Antibody variants against a KTSC domain-containing protein

Our target is a KTSC domain-containing protein from Chitinophagaceae: MGKPVFTTKSTTIHRIDYNDKEKSMEIEFRSGNVYRYYDIPARLWKVFQLYIECEGSPGSFFNEYIKGQFTSEKIKDVNAEED

We start from this antibody Fv, with its heavy chain (HC) and light chain (LC) each numbered sequentially: VH: EVQLLESGGGLVQPGGSLRLSCAASGFTIDDVNMSWVRQAPGKGLEWVSSILPMIGTTYYADSVKGRFTISRDNSKNTLYLQMNSLRAEDTAVYYCARTRTTSDGDPTGMDVWGQGTTVTVSS VL: QAVLTQPASLSASPGASASLTCTLRSGINVGDYKIYWYQQKPGSPPQYLLRYYSDSDKQQGSGVPSRFSGSKDASANAGILLISGLQSEDEADYYCMILHDKSHVFGGGTKLTVL

Backbone model:
Amino acid sequence: MGKPVFTTKSTTIHRIDYNDKEKSMEIEFRSGNVYRYYDIPARLWKVFQLYIECEGSPGSFFNEYIKGQFTSEKIKDVNAEED
Amino acid sequence: EVQLLESGGGLVQPGGSLRLSCAASGFTIDDVNMSWVRQAPGKGLEWVSSILPMIGTTYYADSVKGRFTISRDNSKNTLYLQMNSLRAEDTAVYYCARTRTTSDGDPTGMDVWGQGTTVTVSS
Amino acid sequence: QAVLTQPASLSASPGASASLTCTLRSGINVGDYKIYWYQQKPGSPPQYLLRYYSDSDKQQGSGVPSRFSGSKDASANAGILLISGLQSEDEADYYCMILHDKSHVFGGGTKLTVL
């Protein structure tokens, strides 16, 4: 179980939490919505961390390398929880 | 044994071109961040360029943008630096170096360096 | 203004401690950066010593003795490399580095002389 990564410089992503045992990645967006992505290779997560360390945009990485390329599930919907 | 071996340095005139190679052994270059760092005679270290594993995103120092190109050939486990429009201020020893991640996912520093190859740009 | 500033030289006696500073320019805060340290001896490539972000987020290079340690001085906006129990083989050039603005940025280096 890794530690979550919080991004203060991203306009779209707030938190990224990778579970190495499950090979899953949770992404909390600035909207408050949370998605879980499945079958994320650990190697891709290591590259994501390096990209962020080199001041790359987490949103850009997500859009180019994760979004639409892995099975995903919305696990928190801010609109559904607000009533 | 983990090793990096640079080659391809030499004497070149201003405006010329040169390609440096960095052969890696003991690890796979596509698994790590690879960098070129140079050191002018009697001066400090200056980062030149890096290439990320897998996705191949490249970064360049402002002083070399548009003139230098970092690349790799994974089948030969070799890193390259194509240097065009060379200037006298590019004269330096050029090192290749790697940065890997720990088991916890944190990047290390540049933990393996080659011996360097010398580039001299002079009329 | 240079992103990182290191004193050009520092002298210390064998057995003493040396405190090497790496000062960040105004406008960026040492608390936000991992500070990487490298040692270089004449005729050799640099060697990685350690990285310091905080006491809970640091990494010693392979084979680097524990007498080398990192810290920060927030009031000086500086990273610190402490070398305790100085030995003659510690005489070298020392470089700090940070990742800043999509670049690896090195300090100008400090030549440490041991008596």

Every structure and every change in binding here comes from computational prediction, with nothing measured in the lab.

We begin with L to I at LC position 99, in CDR-L3, and predicted affinity rises. The leucine rests against target E53, while isoleucine also reaches C54 and E55. Branching closer to the backbone seems to suit this spot. This variant becomes the template, our best design so far and the basis for further mutations.

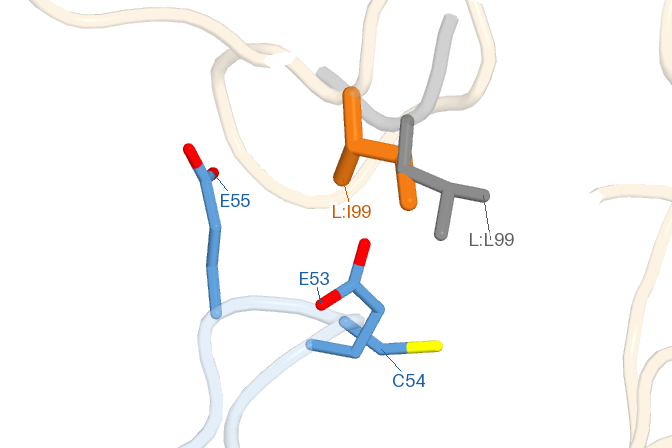
L to I at LC position 99, with the old side chain gray, the new one orange, and target E53, C54 and E55 blue. In every panel, a dashed line is a polar contact in that particular model; some don't hold up in repeat predictions, and the text doesn't count them.

In the same loop, D to Y at LC position 101 is predicted to be severely damaging. The aspartate residue makes a backbone hydrogen bond to target E55. With tyrosine, the complex cannot be modelled reliably, so we have no new contacts to explain the loss. We keep the aspartate.

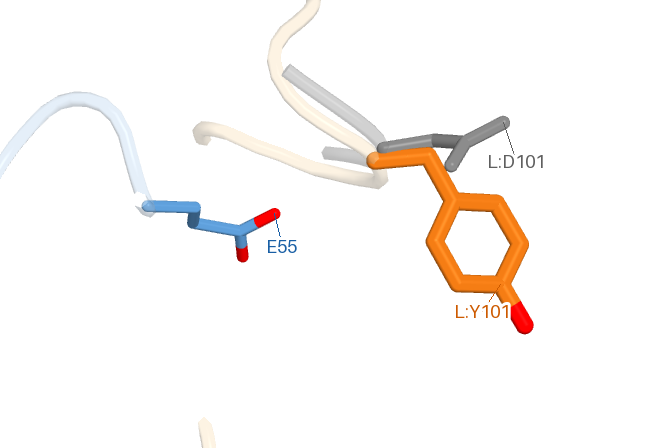
D to Y at LC position 101, with target E55.

Now we turn to CDR-H3, where P to V at HC position 107 outperforms the template in silico. Proline touches target E53; valine adds Q49 and L50, and HC T101 comes against those residues too. Removing the proline ring may let the loop settle closer to the target helix. The valine is carried forward.

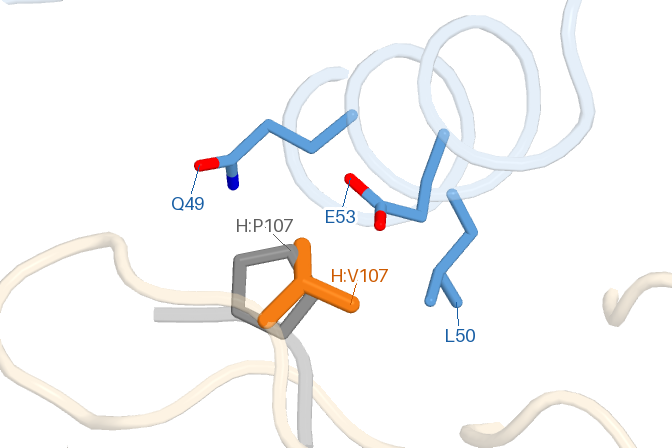
P to V at HC position 107, with target Q49, L50 and E53.

With T to Q at HC position 101, also in CDR-H3, predicted affinity falls sharply. Threonine lies against target K46, Q49 and L50. Glutamine gains a hydrogen bond to Q49 but loses L50, which suggests that the polar contact is a poor exchange for a close fit against that leucine. The template stands.

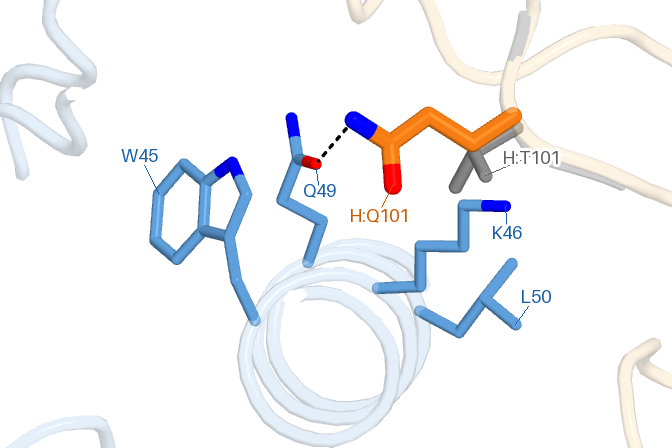
T to Q at HC position 101, with target W45, K46, Q49 and L50.

The next trial, T to V at HC position 101, is predicted to be advantageous. Valine meets the same target residues, K46, Q49 and L50, so the contacts alone don't explain the gain. It has nearly threonine's shape, with a methyl in place of the hydroxyl, and that probably suits the nonpolar L50 better. Valine joins the template.

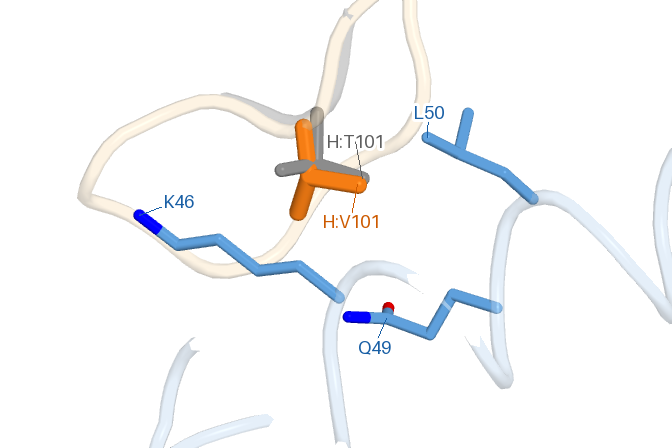
T to V at HC position 101, with target K46, Q49 and L50.

From there, V to L at HC position 101 underperforms in silico. Leucine keeps target K46 and Q49 but, like glutamine, loses L50, and a new salt bridge between HC D106 and target K3 does not make up the difference. The site appears to prefer a short side chain branched at the beta carbon, so valine stays.

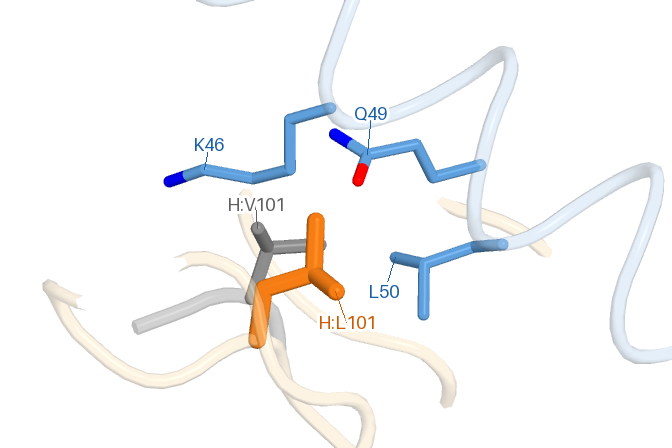
V to L at HC position 101, with target K46, Q49 and L50.

In CDR-H2, Y to M at HC position 59 is predicted to be tolerated, with essentially no change. Tyrosine sits against target C54, whereas methionine only grazes C54 and E55. HC N33 and L52 pick up C54, while HC I55 loses target V47, so gains and losses may cancel. We retain the tyrosine.

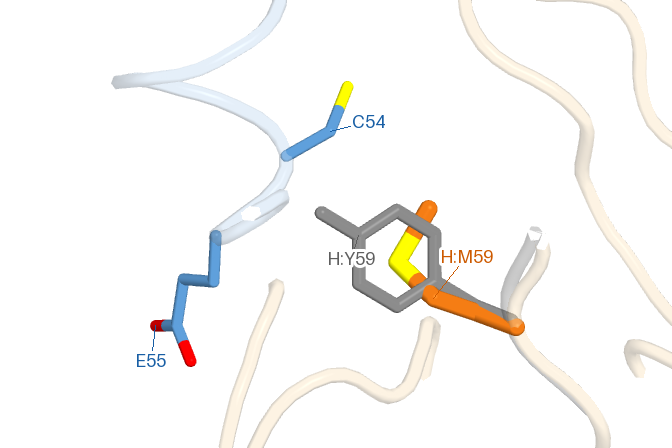
Y to M at HC position 59, with target C54 and E55 and the old binder laid onto the new pose.

Moving to CDR-H1, we have D to Y at HC position 30, and predicted affinity falls. The aspartate holds target R43 through a salt bridge and a backbone hydrogen bond. Tyrosine hardly reaches that arginine, and HC M54 loses it as well. The missing negative charge is the likely cause, and the mutation is dropped.

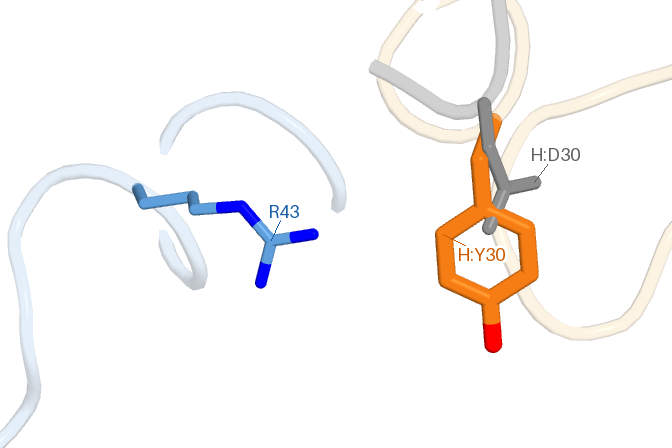
D to Y at HC position 30, with target R43 and the old binder laid onto the new pose.

G to D at HC position 56, in CDR-H2, underperforms by a wide margin in silico. Glycine has no consistent contact with the target, and the variant has no dependable binding geometry, so contacts offer no explanation. Perhaps the loop needs glycine's backbone freedom, or cannot accommodate a charged side chain. Glycine remains.

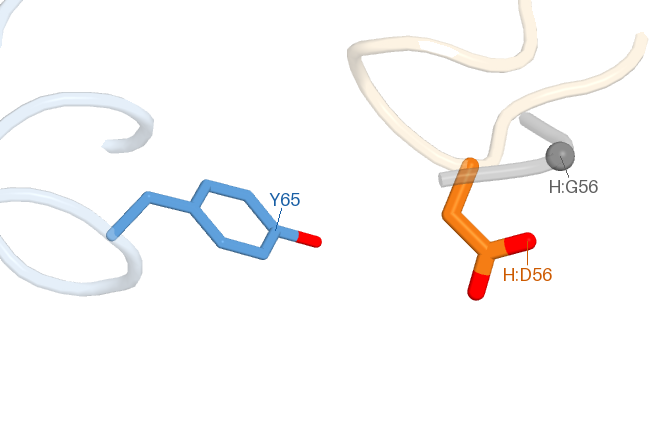
G to D at HC position 56, with target Y65 and the variant laid onto the earlier design's pose.

Back in CDR-L3, H to R at LC position 100 leaves predicted affinity about level. Both residues only brush target E55. Although arginine could in principle pair with that glutamate, no salt bridge appears, and the template keeps its histidine.

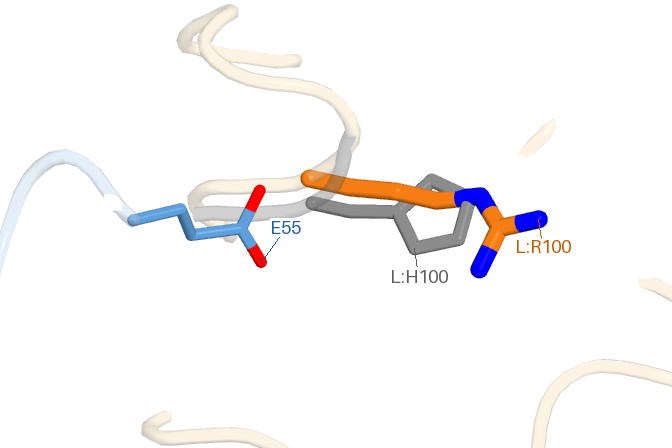
H to R at LC position 100, with target E55.

In CDR-L1, K to Y at LC position 34 is predicted to be highly damaging. Lysine lies along target E53 and forms a salt bridge with it, while tyrosine makes only glancing contact. The heavy chain's contacts shift too, with HC I55 losing target V47 and HC Y59 losing C54. This charge pair may help position the whole interface, and we keep it.

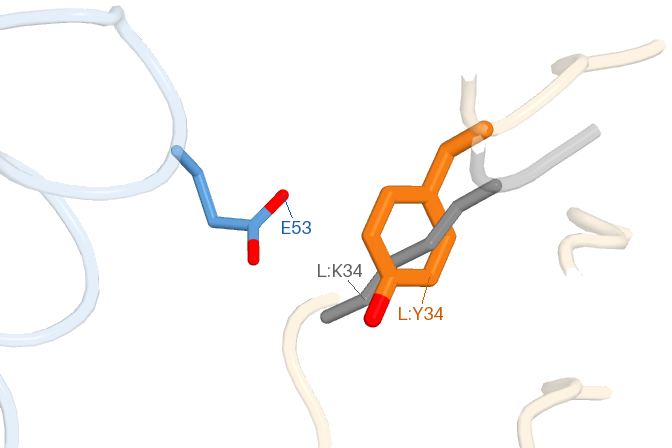
K to Y at LC position 34, with target E53.

For P to V at HC position 53, in CDR-H2, predicted affinity falls. Both side chains touch target V47 and L50, so their own contacts don't tell us why. Nearby, HC L52 moves from target L50 to C54, and HC Y59 loses C54. Proline's rigidity may hold this loop in shape, and it stays in the template.

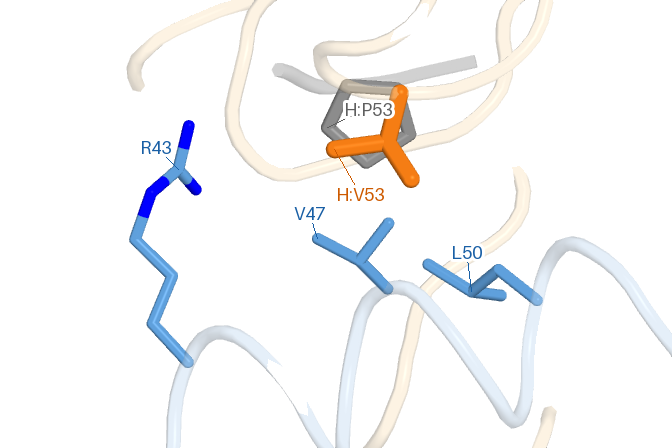
P to V at HC position 53, with target R43, V47 and L50.

Next comes D to N at HC position 31, in CDR-H1, which underperforms in silico. Asparagine still touches target R43, but a hydrogen bond replaces the salt bridge, and HC D30 loses its backbone hydrogen bond to the same arginine. Because the side chains are so alike in shape, the comparison points to charge. The template is unchanged.

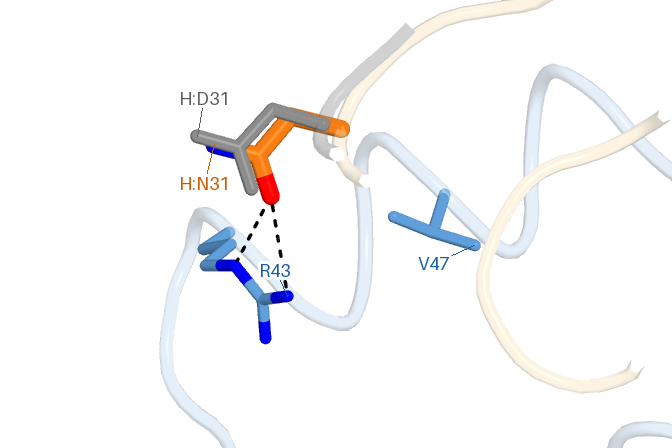
D to N at HC position 31, with target R43 and V47 and the old binder laid onto the new pose.

At the same site, D to L at HC position 31 is predicted to be damaging. Leucine gives up the salt bridge to target R43 and merely skims V47 and L50. HC D30 and M54 also lose their hold on R43, suggesting that D31 supports its neighbors' contacts. Again we keep the aspartate.

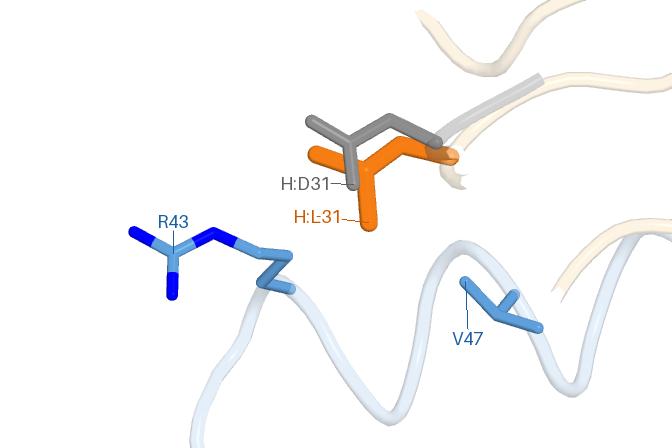
D to L at HC position 31, with target R43 and V47 and the old binder laid onto the new pose.

We return to CDR-L3 for I to R at LC position 99, and predicted affinity falls. Arginine forms a salt bridge with target E53 but gives up isoleucine's contacts with C54 and E55. Since E53 already pairs with LC K34, shape may be worth more here than extra charge. Isoleucine stays.

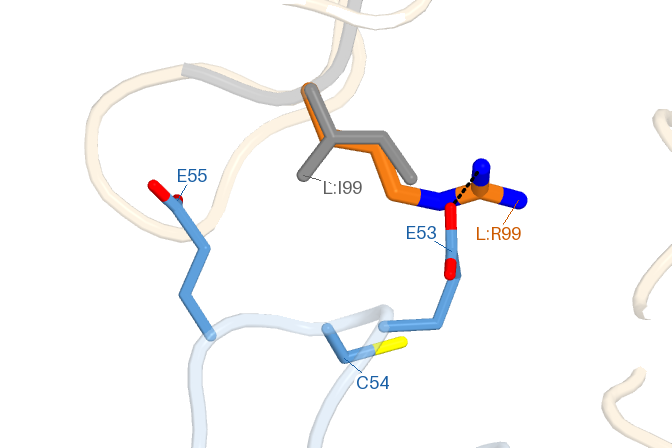
I to R at LC position 99, with target E53, C54 and E55.

I to L at LC position 99 restores the starting residue, and it underperforms in silico. Contact again shrinks to target E53 alone. This agrees with the idea that isoleucine's advantage lies in reaching C54 and E55, and the template holds.

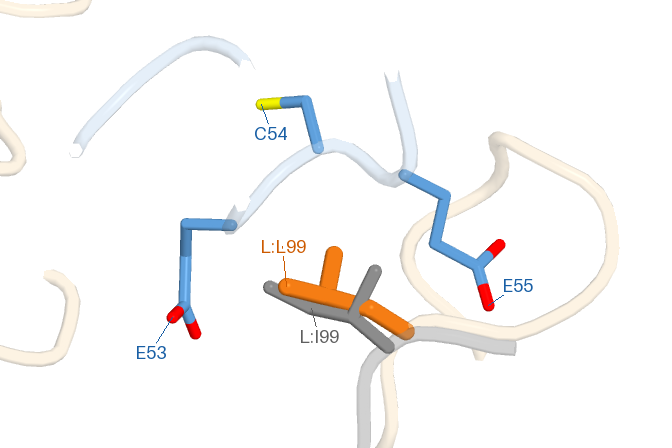
I to L at LC position 99, with target E53, C54 and E55.

In CDR-H1, N to L at HC position 33 is predicted to be advantageous. Asparagine touches target L50, and leucine covers both L50 and C54. A nonpolar side chain of similar size plausibly matches this hydrophobic patch better than an amide does. The leucine enters the template.

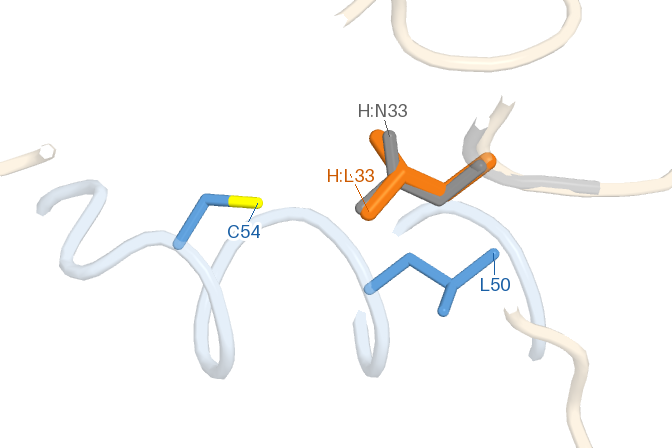
N to L at HC position 33, with target L50 and C54.

That gives us the best design of the series, which far outperforms the start in silico. It carries N to L at HC position 33, T to V at HC position 101, P to V at HC position 107, and L to I at LC position 99.

Here is its sequence: VH: EVQLLESGGGLVQPGGSLRLSCAASGFTIDDVLMSWVRQAPGKGLEWVSSILPMIGTTYYADSVKGRFTISRDNSKNTLYLQMNSLRAEDTAVYYCARTRVTSDGDVTGMDVWGQGTTVTVSS VL: QAVLTQPASLSASPGASASLTCTLRSGINVGDYKIYWYQQKPGSPPQYLLRYYSDSDKQQGSGVPSRFSGSKDASANAGILLISGLQSEDEADYYCMIIHDKSHVFGGGTKLTVL

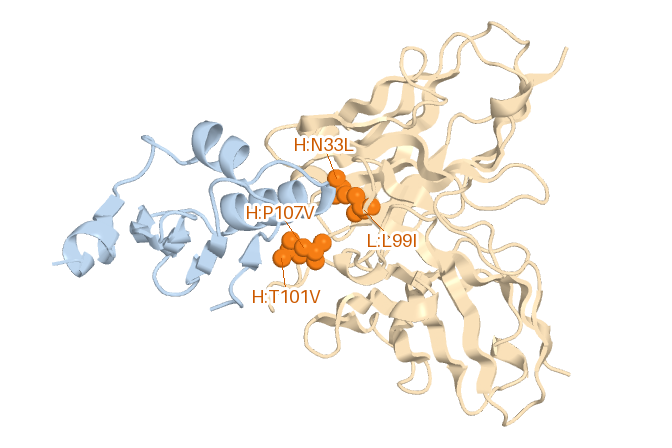
The whole final complex, with the target pale blue, the binder pale orange, and side chains that differ from the start as orange spheres.

So what does this target want from a binder? The predictions favor nonpolar cover for the helical surface around target V47, L50, Y51 and C54. HC L52, P53, M54 and I55 supply much of it, joined by leucine at HC 33. Compact, beta-branched residues do best among those tried at the contacts in CDR-H3 and at LC 99: valine at HC 101 and 107, and isoleucine in the light chain.

Around that surface, the predictions favor complementary charges, with HC D30 and D31 facing target R43, and LC K34 facing target E53. LC Y36 adds a hydrogen bond to E53, and LC D101 and K102 hold target E55 through backbone hydrogen bonds. There is some latitude for methionine at HC 59 and arginine at LC 100.

They argue against removing those charge pairs, replacing HC P53 with valine or HC G56 with aspartate, and putting tyrosine at LC 101. They also disfavor longer side chains at HC 101 or LC 99, even when these bring a new hydrogen bond or salt bridge.